# A helical minibinder against GreA

The target was the transcription elongation factor GreA from Chloroflexota: MEAVTLTSEGYQELKAELSALQGERPGIADDIRKAAADKDFHENAPLDAAKDHQGMVEARIRQLETILKSAVVTTKKGDSAKVILGSTVTLQDLSSNEELRYTLVNPSEASPSKGKLSIDSPTGKALLSRRQGETIAVAAPAGTLHYRIARIDN

The starting binder, 66 residues long, was: NEEEDDKLLKTFKEFYSKHSAMGFSSVKIFEMFYALFPEDFDKLMKILEKRGLLEKYGKDYLKKLQ

Predicted complex (target, then binder):
């Protein structure tokens, strides 16, 4: 089975589901035992239902165990997202670890006071089509700026 | 117009103060502003010169460009 890529939140949700299903095992075993005690019947619908329920629970447990064993956990929601026009990006300056937040807009909408940077700006050009976690280098007249894309909000 | 210039200057002063407090050099602050807002940067440089603020803010940056 190919590795499954999950967000951190998705991983924790599946882990919690697995734990909850494992906790149901004793009660499911009791249900089967109680239903089996009525062996005087040729047909035992309660036993059949209890066994069907057990089968579904055990199948889900196996599926979750396989997924969680092979999972590749991402650190951020939307790791497949790219920076596009309209994205709000959080940049981490690699020299100071300070975070900067900007929204990419058309050149006519650029505004320093509103944190809206043009897609045609040096930083905007370097950000387009990049993904979360990538580093970028932005050339400027007196040196080069280095950022990591910490978050992309589309 | 002077009202728009005042707003840009105020925005730059806030930008400068914030990043200076983080320890960024004056040169880097100007480079960051250029790389984010190149058209406003050109306007800003004219405003700083006109109002006699270029020595206060931009001296080291201009030296670096030489």
């Amino acid at each position: 089975m190919e590795a499954v890529t999950l967000t951190s939140e998705g991983y924790q949700e599946l882990k919690a589901e697995l734990s909850a299903l494992q906790g149901e095992r004793p009660g499911i075993a009791d249900d089967i035992r109680k239903a089996a005690a009525d062996k005087d019947f040729h047909e035992n619908a309660p036993l059949d239902a209890a066994k069907d329920h057990q089968g579904m629970v055990e199948a889900r447990i196996r599926q979750l165990e396989t997924i969680l064993k092979s999972a590749v956990v991402t650190t951020k929601k939307g790791d497949s997202a790219k920076v596009i026009l309209g994205s709000t990006v959080t940049l981490q300056d690699l020299s100071s670890n300070e975070e900067l937040r900007y929204t990419l807009v058309n050149p006519s909408e650029a505004s320093p006071s509103k944190g809206k940077l043009s897609i045609d700006s040096p930083t905007g050009k370097a950000l387009l089509s990049r993904r979360q976690g990538e580093t970028i280098a932005v050339a400027a007249p007196a040196g080069t700026l280095h950022y990591r894309i910490a978050r992309i909000d589309n | 117009n002077e009202e728009e210039d005042d707003k840009l200057l105020k925005t730059f002063k806030e930008f400068y103060s914030k990043h200076s407090a983080m320890g960024f050099s004056s040169v880097k602050i100007f480079e960051m502003f250029y790389a984010l807002f190149p058209e406003d940067f050109d306007k800003l440089m004219k405003i700083l010169e006109k109002r006699g603020l270029l020595e206060k803010y931009g001296k080291d940056y201009l030296k670096k460009l030489q």

The site on GreA combined helical residues, among them Pro112, Pro122 and Thr123, with strands bearing Asp93, Leu100, Tyr102, Leu117 and Leu145, and a loop running from Ala140 to Gly143. The binder laid its second helix across this surface, with its other helices touching the margins.

All structures and outcomes here came from computation, and none was measured. Each candidate carried one change to the binder and was compared with the parent, the best design up to that point.

## The margins near GreA's Pro122 and Pro141

P38T replaced a proline in the binder's third helix that rested against Ser121 and Pro122 of GreA. Computed binding went down sharply. Threonine kept the Pro122 contact but lost Ser121. The proline ring probably offered both a compact nonpolar surface and a fixed backbone turn where the helix began.

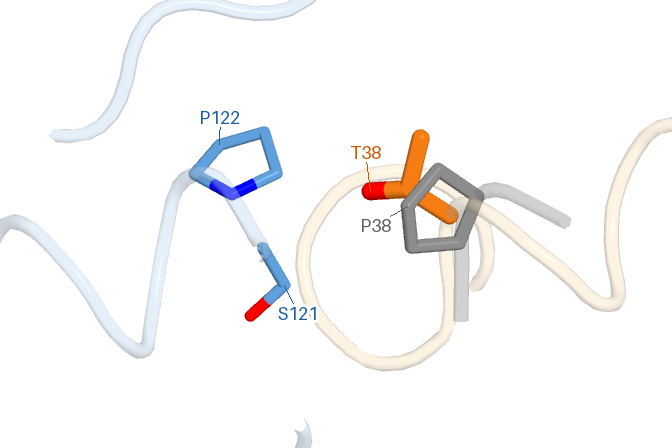
P38T beside GreA's Ser121 and Pro122, with the old side chain gray, the new one orange and target residues blue. Throughout, dashed lines are the polar contacts of just the one model drawn; the description keeps to bonds found in a majority of the models.

In the fourth helix, L65Y changed a leucine that lay against the target's Pro141 and Ala142. The result was a large predicted loss. The tyrosine variant could not be placed reliably on GreA, so its contacts were unknown; a rigid aromatic ring may have been too bulky for this spot.

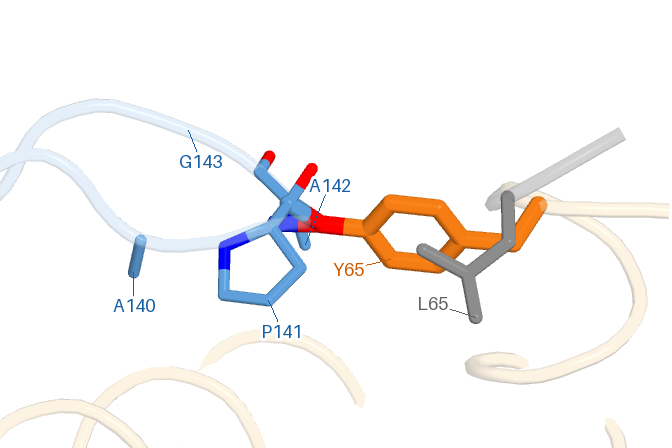
L65Y with the target loop from Ala140 to Gly143.

## The second helix and the target's strands

L36E put a carboxylate in place of a binder leucine that touched GreA's Tyr102 and Thr123. Predicted affinity was essentially unchanged. Glutamate hydrogen-bonded to Tyr102 and lay along both that ring and Leu117, while the Thr123 contact and a few others around Pro112, Ser113 and Leu117 lapsed. The new bond may have offset those losses, and the parent kept leucine.

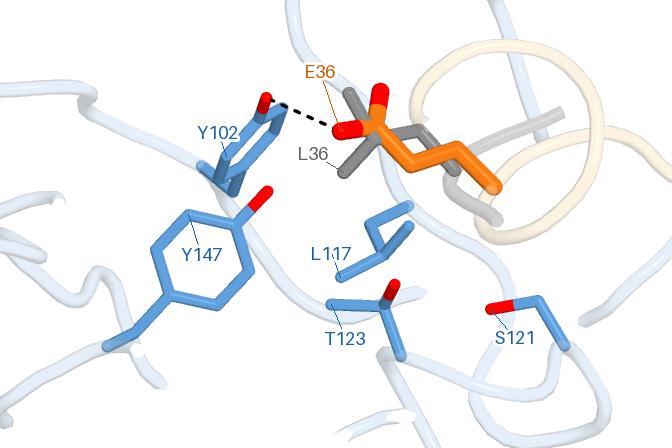
L36E among GreA's Tyr102, Leu117, Ser121, Thr123 and Tyr147.

L36Y gave the same position, against Tyr102 and Thr123, an aromatic ring. This time predicted affinity was much lower. Tyrosine retained both contacts and even hydrogen-bonded to the target's Tyr147, but the binder's Phe24 traded Ser96 for Leu100, and its Asp40 left Pro112. Those distant shifts suggested that the ring had nudged the whole binder out of its seat.

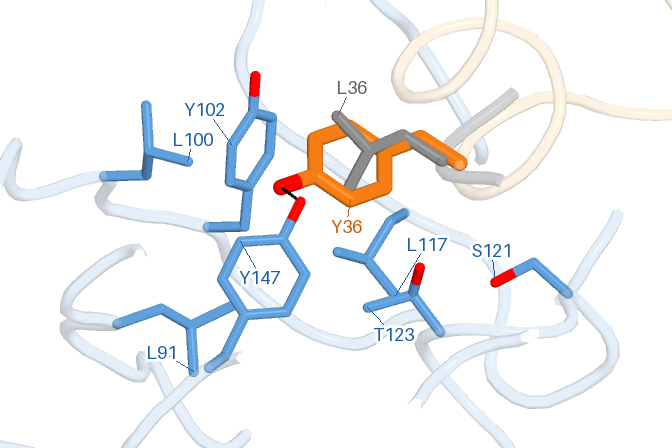
L36Y with target residues including Leu100, Tyr102, Thr123 and Tyr147.

One turn earlier, M32L altered a methionine that spanned GreA's Leu100 and Leu145. Computed binding went down. Leucine reached Leu100 but not Leu145. Both side chains are hydrophobic, so methionine's length and flexibility were the likely advantage.

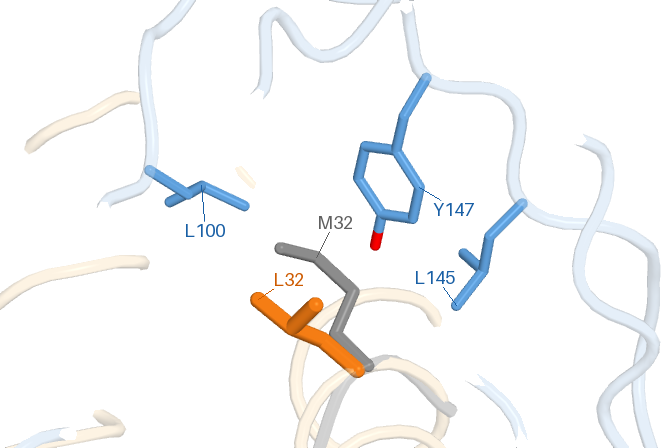
M32L near the target's Leu100, Leu145 and Tyr147.

K28E reversed the charge of a binder lysine that formed a salt bridge with GreA's Asp93, hydrogen-bonded to Ser95 and leaned on Leu145. The change was expected to reduce affinity. Glutamate only grazed Ser95, and losing the ion pair while bringing a negative charge near Asp93 probably accounted for the drop.

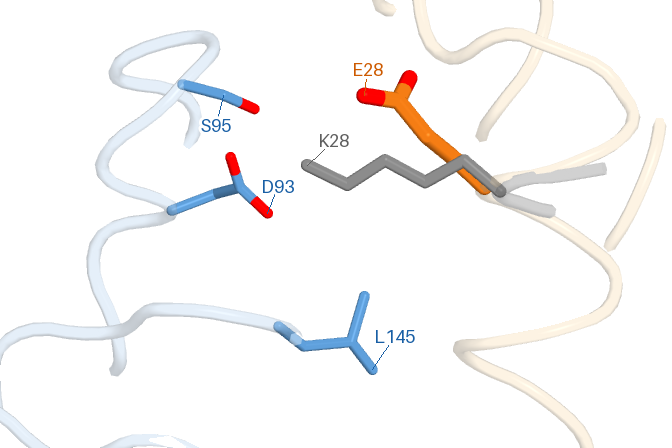
K28E facing GreA's Asp93, Ser95 and Leu145.

## Around the Ala140 loop and the third helix

L65W put tryptophan where the binder's leucine met Pro141 and Ala142. Predicted affinity fell steeply. As with tyrosine, no dependable arrangement of the complex emerged, which strengthened the inference that large rings did not fit here.

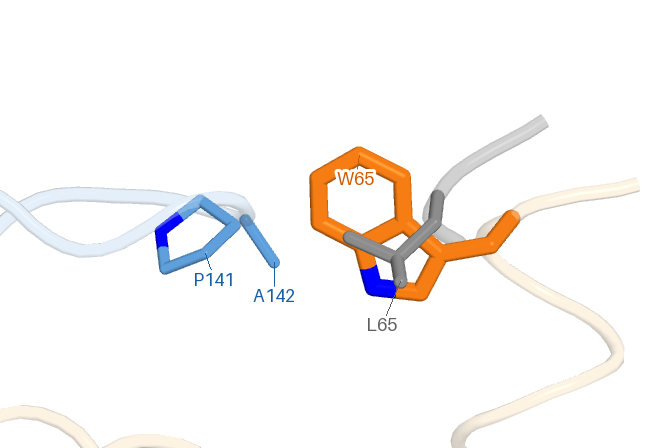
L65W next to the target's Pro141 and Ala142.

Y34F removed the hydroxyl from a second-helix tyrosine that sat against Ala140 and Pro141 of the same loop. This brought a predicted gain, and the candidate became the parent. Phenylalanine touched the same residues, so the contacts alone did not explain the improvement. The hydroxyl had made no hydrogen bond to GreA, and removing it may have spared the cost of drawing a polar group out of water onto a nonpolar patch.

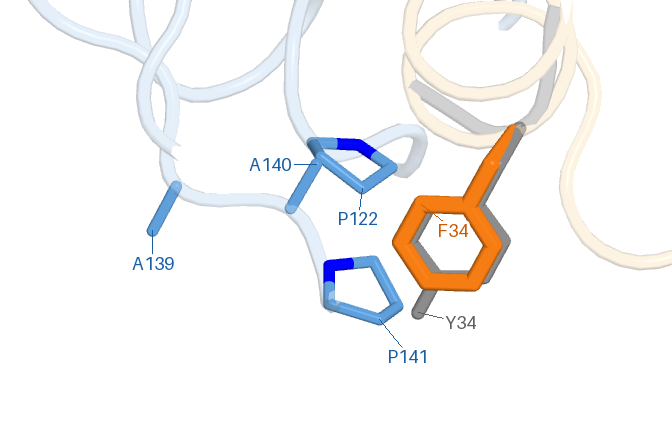
Y34F with GreA's Pro122, Ala139, Ala140 and Pro141.

I47V shortened an isoleucine in the binder's third helix that had no consistent contact with the target. Computed binding held level, and the change was not kept. Valine also stayed clear of GreA, and the fold apparently tolerated one carbon fewer.

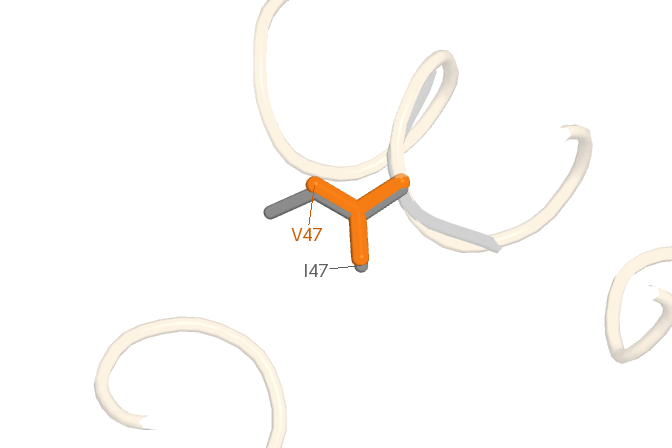
I47V, with no target residue near enough to be drawn.

## From the Pro112 patch across the site

F37H changed a phenylalanine in the loop after the binder's second helix, nestled against GreA's Ser111, Pro112 and Leu117. A large predicted loss followed, and the binder's position became uncertain. Histidine is also a flat ring, but being smaller and polar it was probably a poor partner for the proline and leucine.

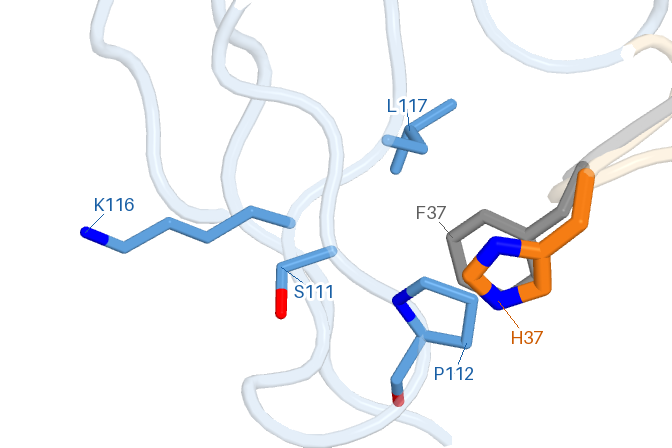
F37H, laid onto the parent's pose, with the target's Ser111, Pro112, Lys116 and Leu117.

L65S swapped the fourth-helix leucine on Pro141 and Ala142 for a small polar residue. Predicted affinity was lower, though the drop was milder than with either aromatic. Serine only brushed the two target residues. Together, the variants suggested that this position needed enough nonpolar bulk to reach the loop but had little room for more.

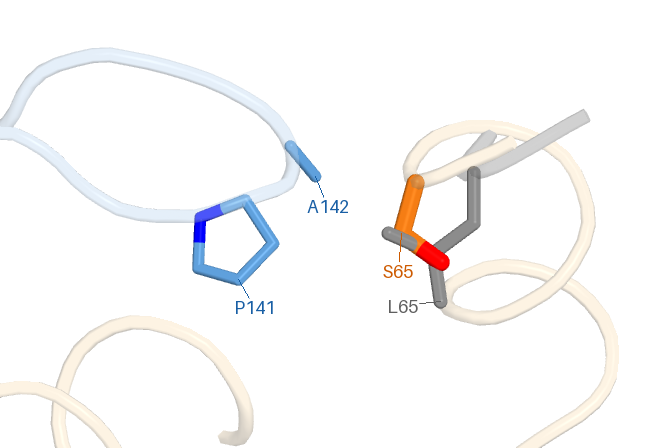
L65S beside GreA's Pro141 and Ala142.

L36V shortened the binder's Leu36, which in this parent touched Tyr102, Leu117 and Thr123. Computed binding went down a long way. Valine lay against Pro112 and Leu117, having lost Tyr102 and Thr123, and the neighboring Phe37 lost Leu117. Since glutamate had been tolerated and tyrosine had not, size and shape seemed to matter more than hydrophobicity. Valine, branched close to the backbone, was probably too short to hold the helix in place.

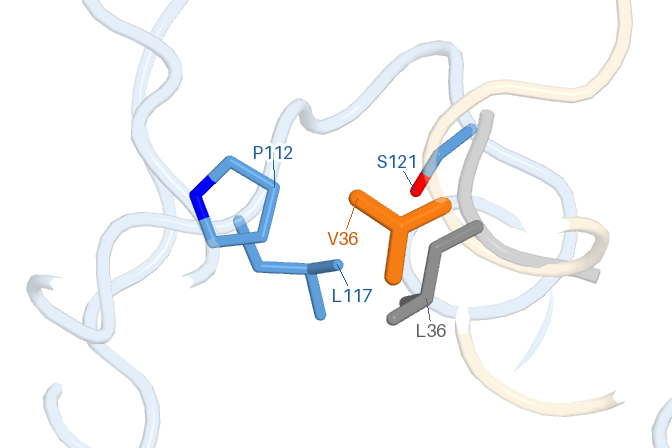
L36V with GreA's Pro112, Leu117 and Ser121, the old binder laid onto the new pose.

## The Ala142 backbone and the fourth helix

E31N replaced a second-helix glutamate that lay along the target's Ala140, Pro141 and Ala142 and hydrogen-bonded to the backbone of Ala142 and Gly143. Computed binding went up, and this candidate, which also carried Y34F, became the parent. Asparagine preserved the backbone bonds, although it gave up Pro141 and the binder's Leu36 slipped off Leu117. A shorter, neutral amide may have made those bonds at less cost, with less flexibility to lose and no charge to strip of water.

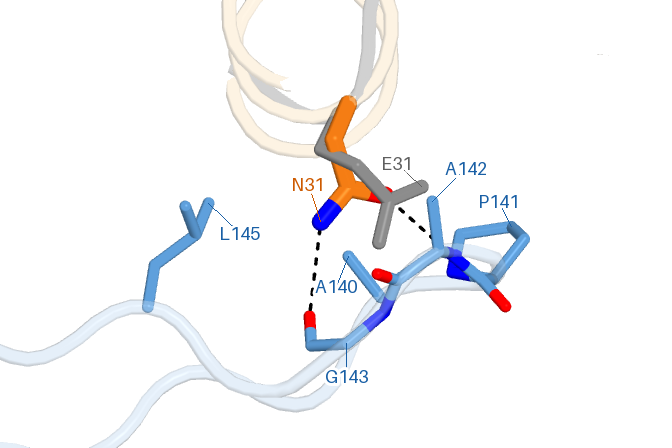
E31N with GreA's Ala140 to Gly143 loop and Leu145.

K56Y changed a lysine in the binder's fourth helix that made no lasting contact with GreA. There was no appreciable predicted gain or loss, so lysine stayed. Tyrosine found no partner on the target either, which probably explained why so different a side chain mattered so little.

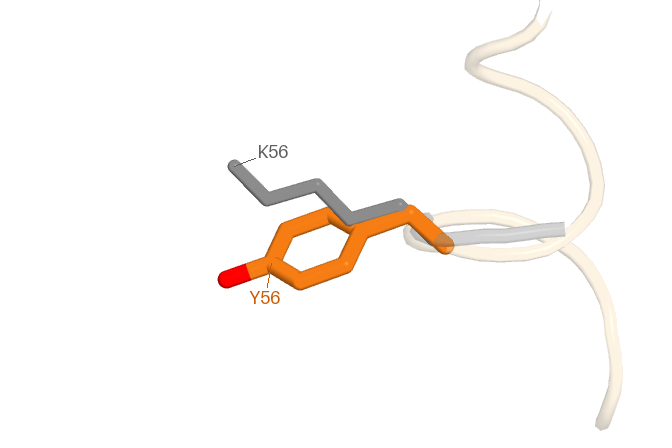
K56Y, with no target residue within drawing range.

## The rim of the site

In the first helix, T11I replaced a threonine that touched GreA's Pro112 and Ser113. Predicted affinity stayed about where it was, and the parent stood. Isoleucine made the same contacts, while the binder's Asp40 lost Pro112. Both side chains branch at the first carbon, so that shape may have counted for more than the hydroxyl.

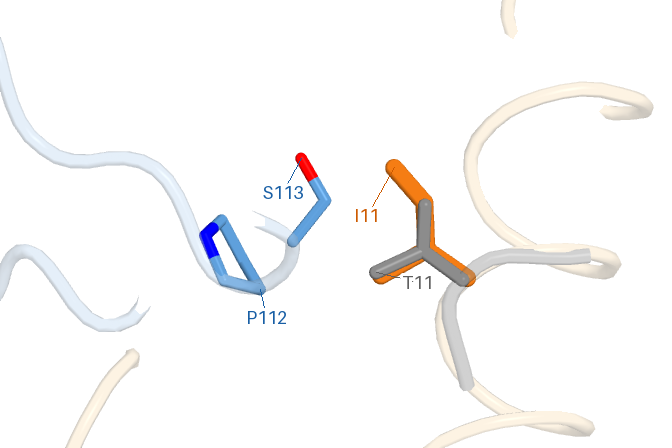
T11I against the target's Pro112 and Ser113.

K28L put a hydrophobic residue in place of the binder lysine that engaged Asp93, Ser95 and Leu145. The outcome was a predicted loss. Leucine made only glancing contact with any of them. Because a neutral residue had now fared worse as well as an acidic one, repulsion alone was an unlikely explanation; lysine's reach and positive tip both appeared useful.

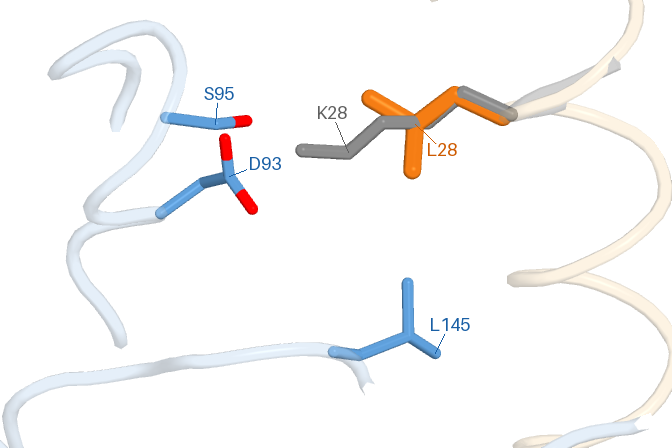
K28L near GreA's Asp93, Ser95 and Leu145.

P38D introduced an acid at the third-helix proline, which in this parent touched the target's Pro122. The change was expected to reduce affinity greatly. Aspartate still met Pro122, but Leu117 passed from the binder's Phe37 to its Leu36. Aspartate and threonine both commonly sit well at the start of a helix, so their shared penalty pointed to proline's rigidity or its nonpolar ring.

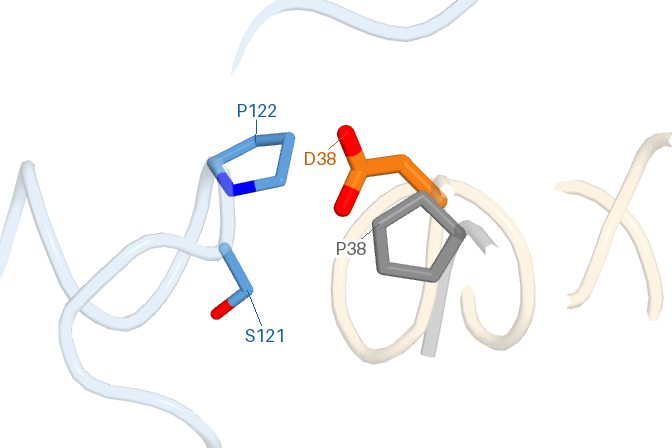
P38D with the target's Ser121 and Pro122.

T11H placed an imidazole at the first-helix threonine beside Pro112 and Ser113. Predicted affinity dropped. Histidine kept both contacts and added a hydrogen bond to the Pro112 backbone, yet Leu117 again passed from Phe37 to Leu36, and the binder's Met22 lost Leu100. The ring may have shifted the binder in a way isoleucine had not, costing more than the bond returned.

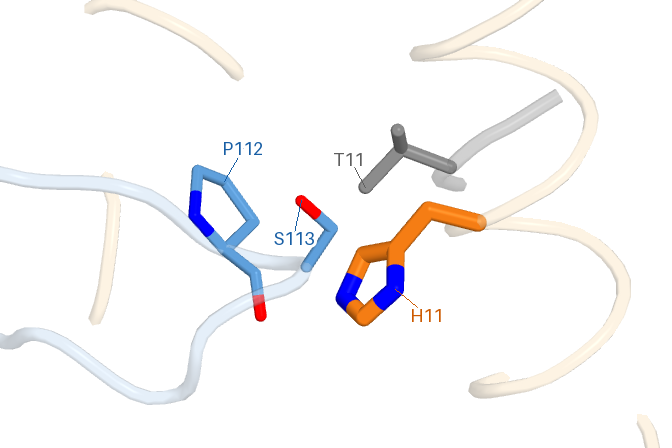
T11H beside GreA's Pro112 and Ser113.

## What GreA asked of a binder

The best design combined Y34F and E31N: NEEEDDKLLKTFKEFYSKHSAMGFSSVKIFNMFFALFPEDFDKLMKILEKRGLLEKYGKDYLKKLQ

Its predicted affinity was much higher than that of the starting binder, and its interface was modelled with confidence.

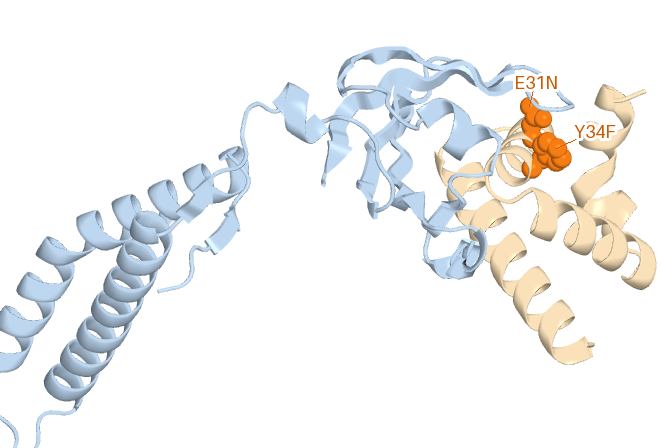
The final complex, with GreA pale blue, the binder pale orange and the side chains that differ from the start as orange spheres.

The binder's second helix and the turn after it carried most of the interface. The predictions favored a long, positive Lys28 for GreA's Asp93, a neutral Asn31 for the backbone of Ala142 and Gly143, and a flexible Met32 spanning Leu100 and Leu145. They preferred nonpolar rings at Phe34, against Pro141, and Phe37, against Pro112 and Leu117. The backbone of Ala35, a position never varied, hydrogen-bonded to the target's Thr123.

Binder position 36 suited a medium-length side chain, leucine or glutamate, reaching Tyr102. At the margins, the predictions favored proline at 38, leucine at 65 and threonine or isoleucine at 11, while positions 47 and 56 were indifferent to the changes tried.

They weighed against bulky rings at 11, 36 and 65, shorter side chains at 32, 36 and 65, polar replacements at 37 and 38, and loss of the charge at 28. An extra hydrogen bond was no guarantee of a predicted gain, and preserving the fit across the whole site appeared to matter more.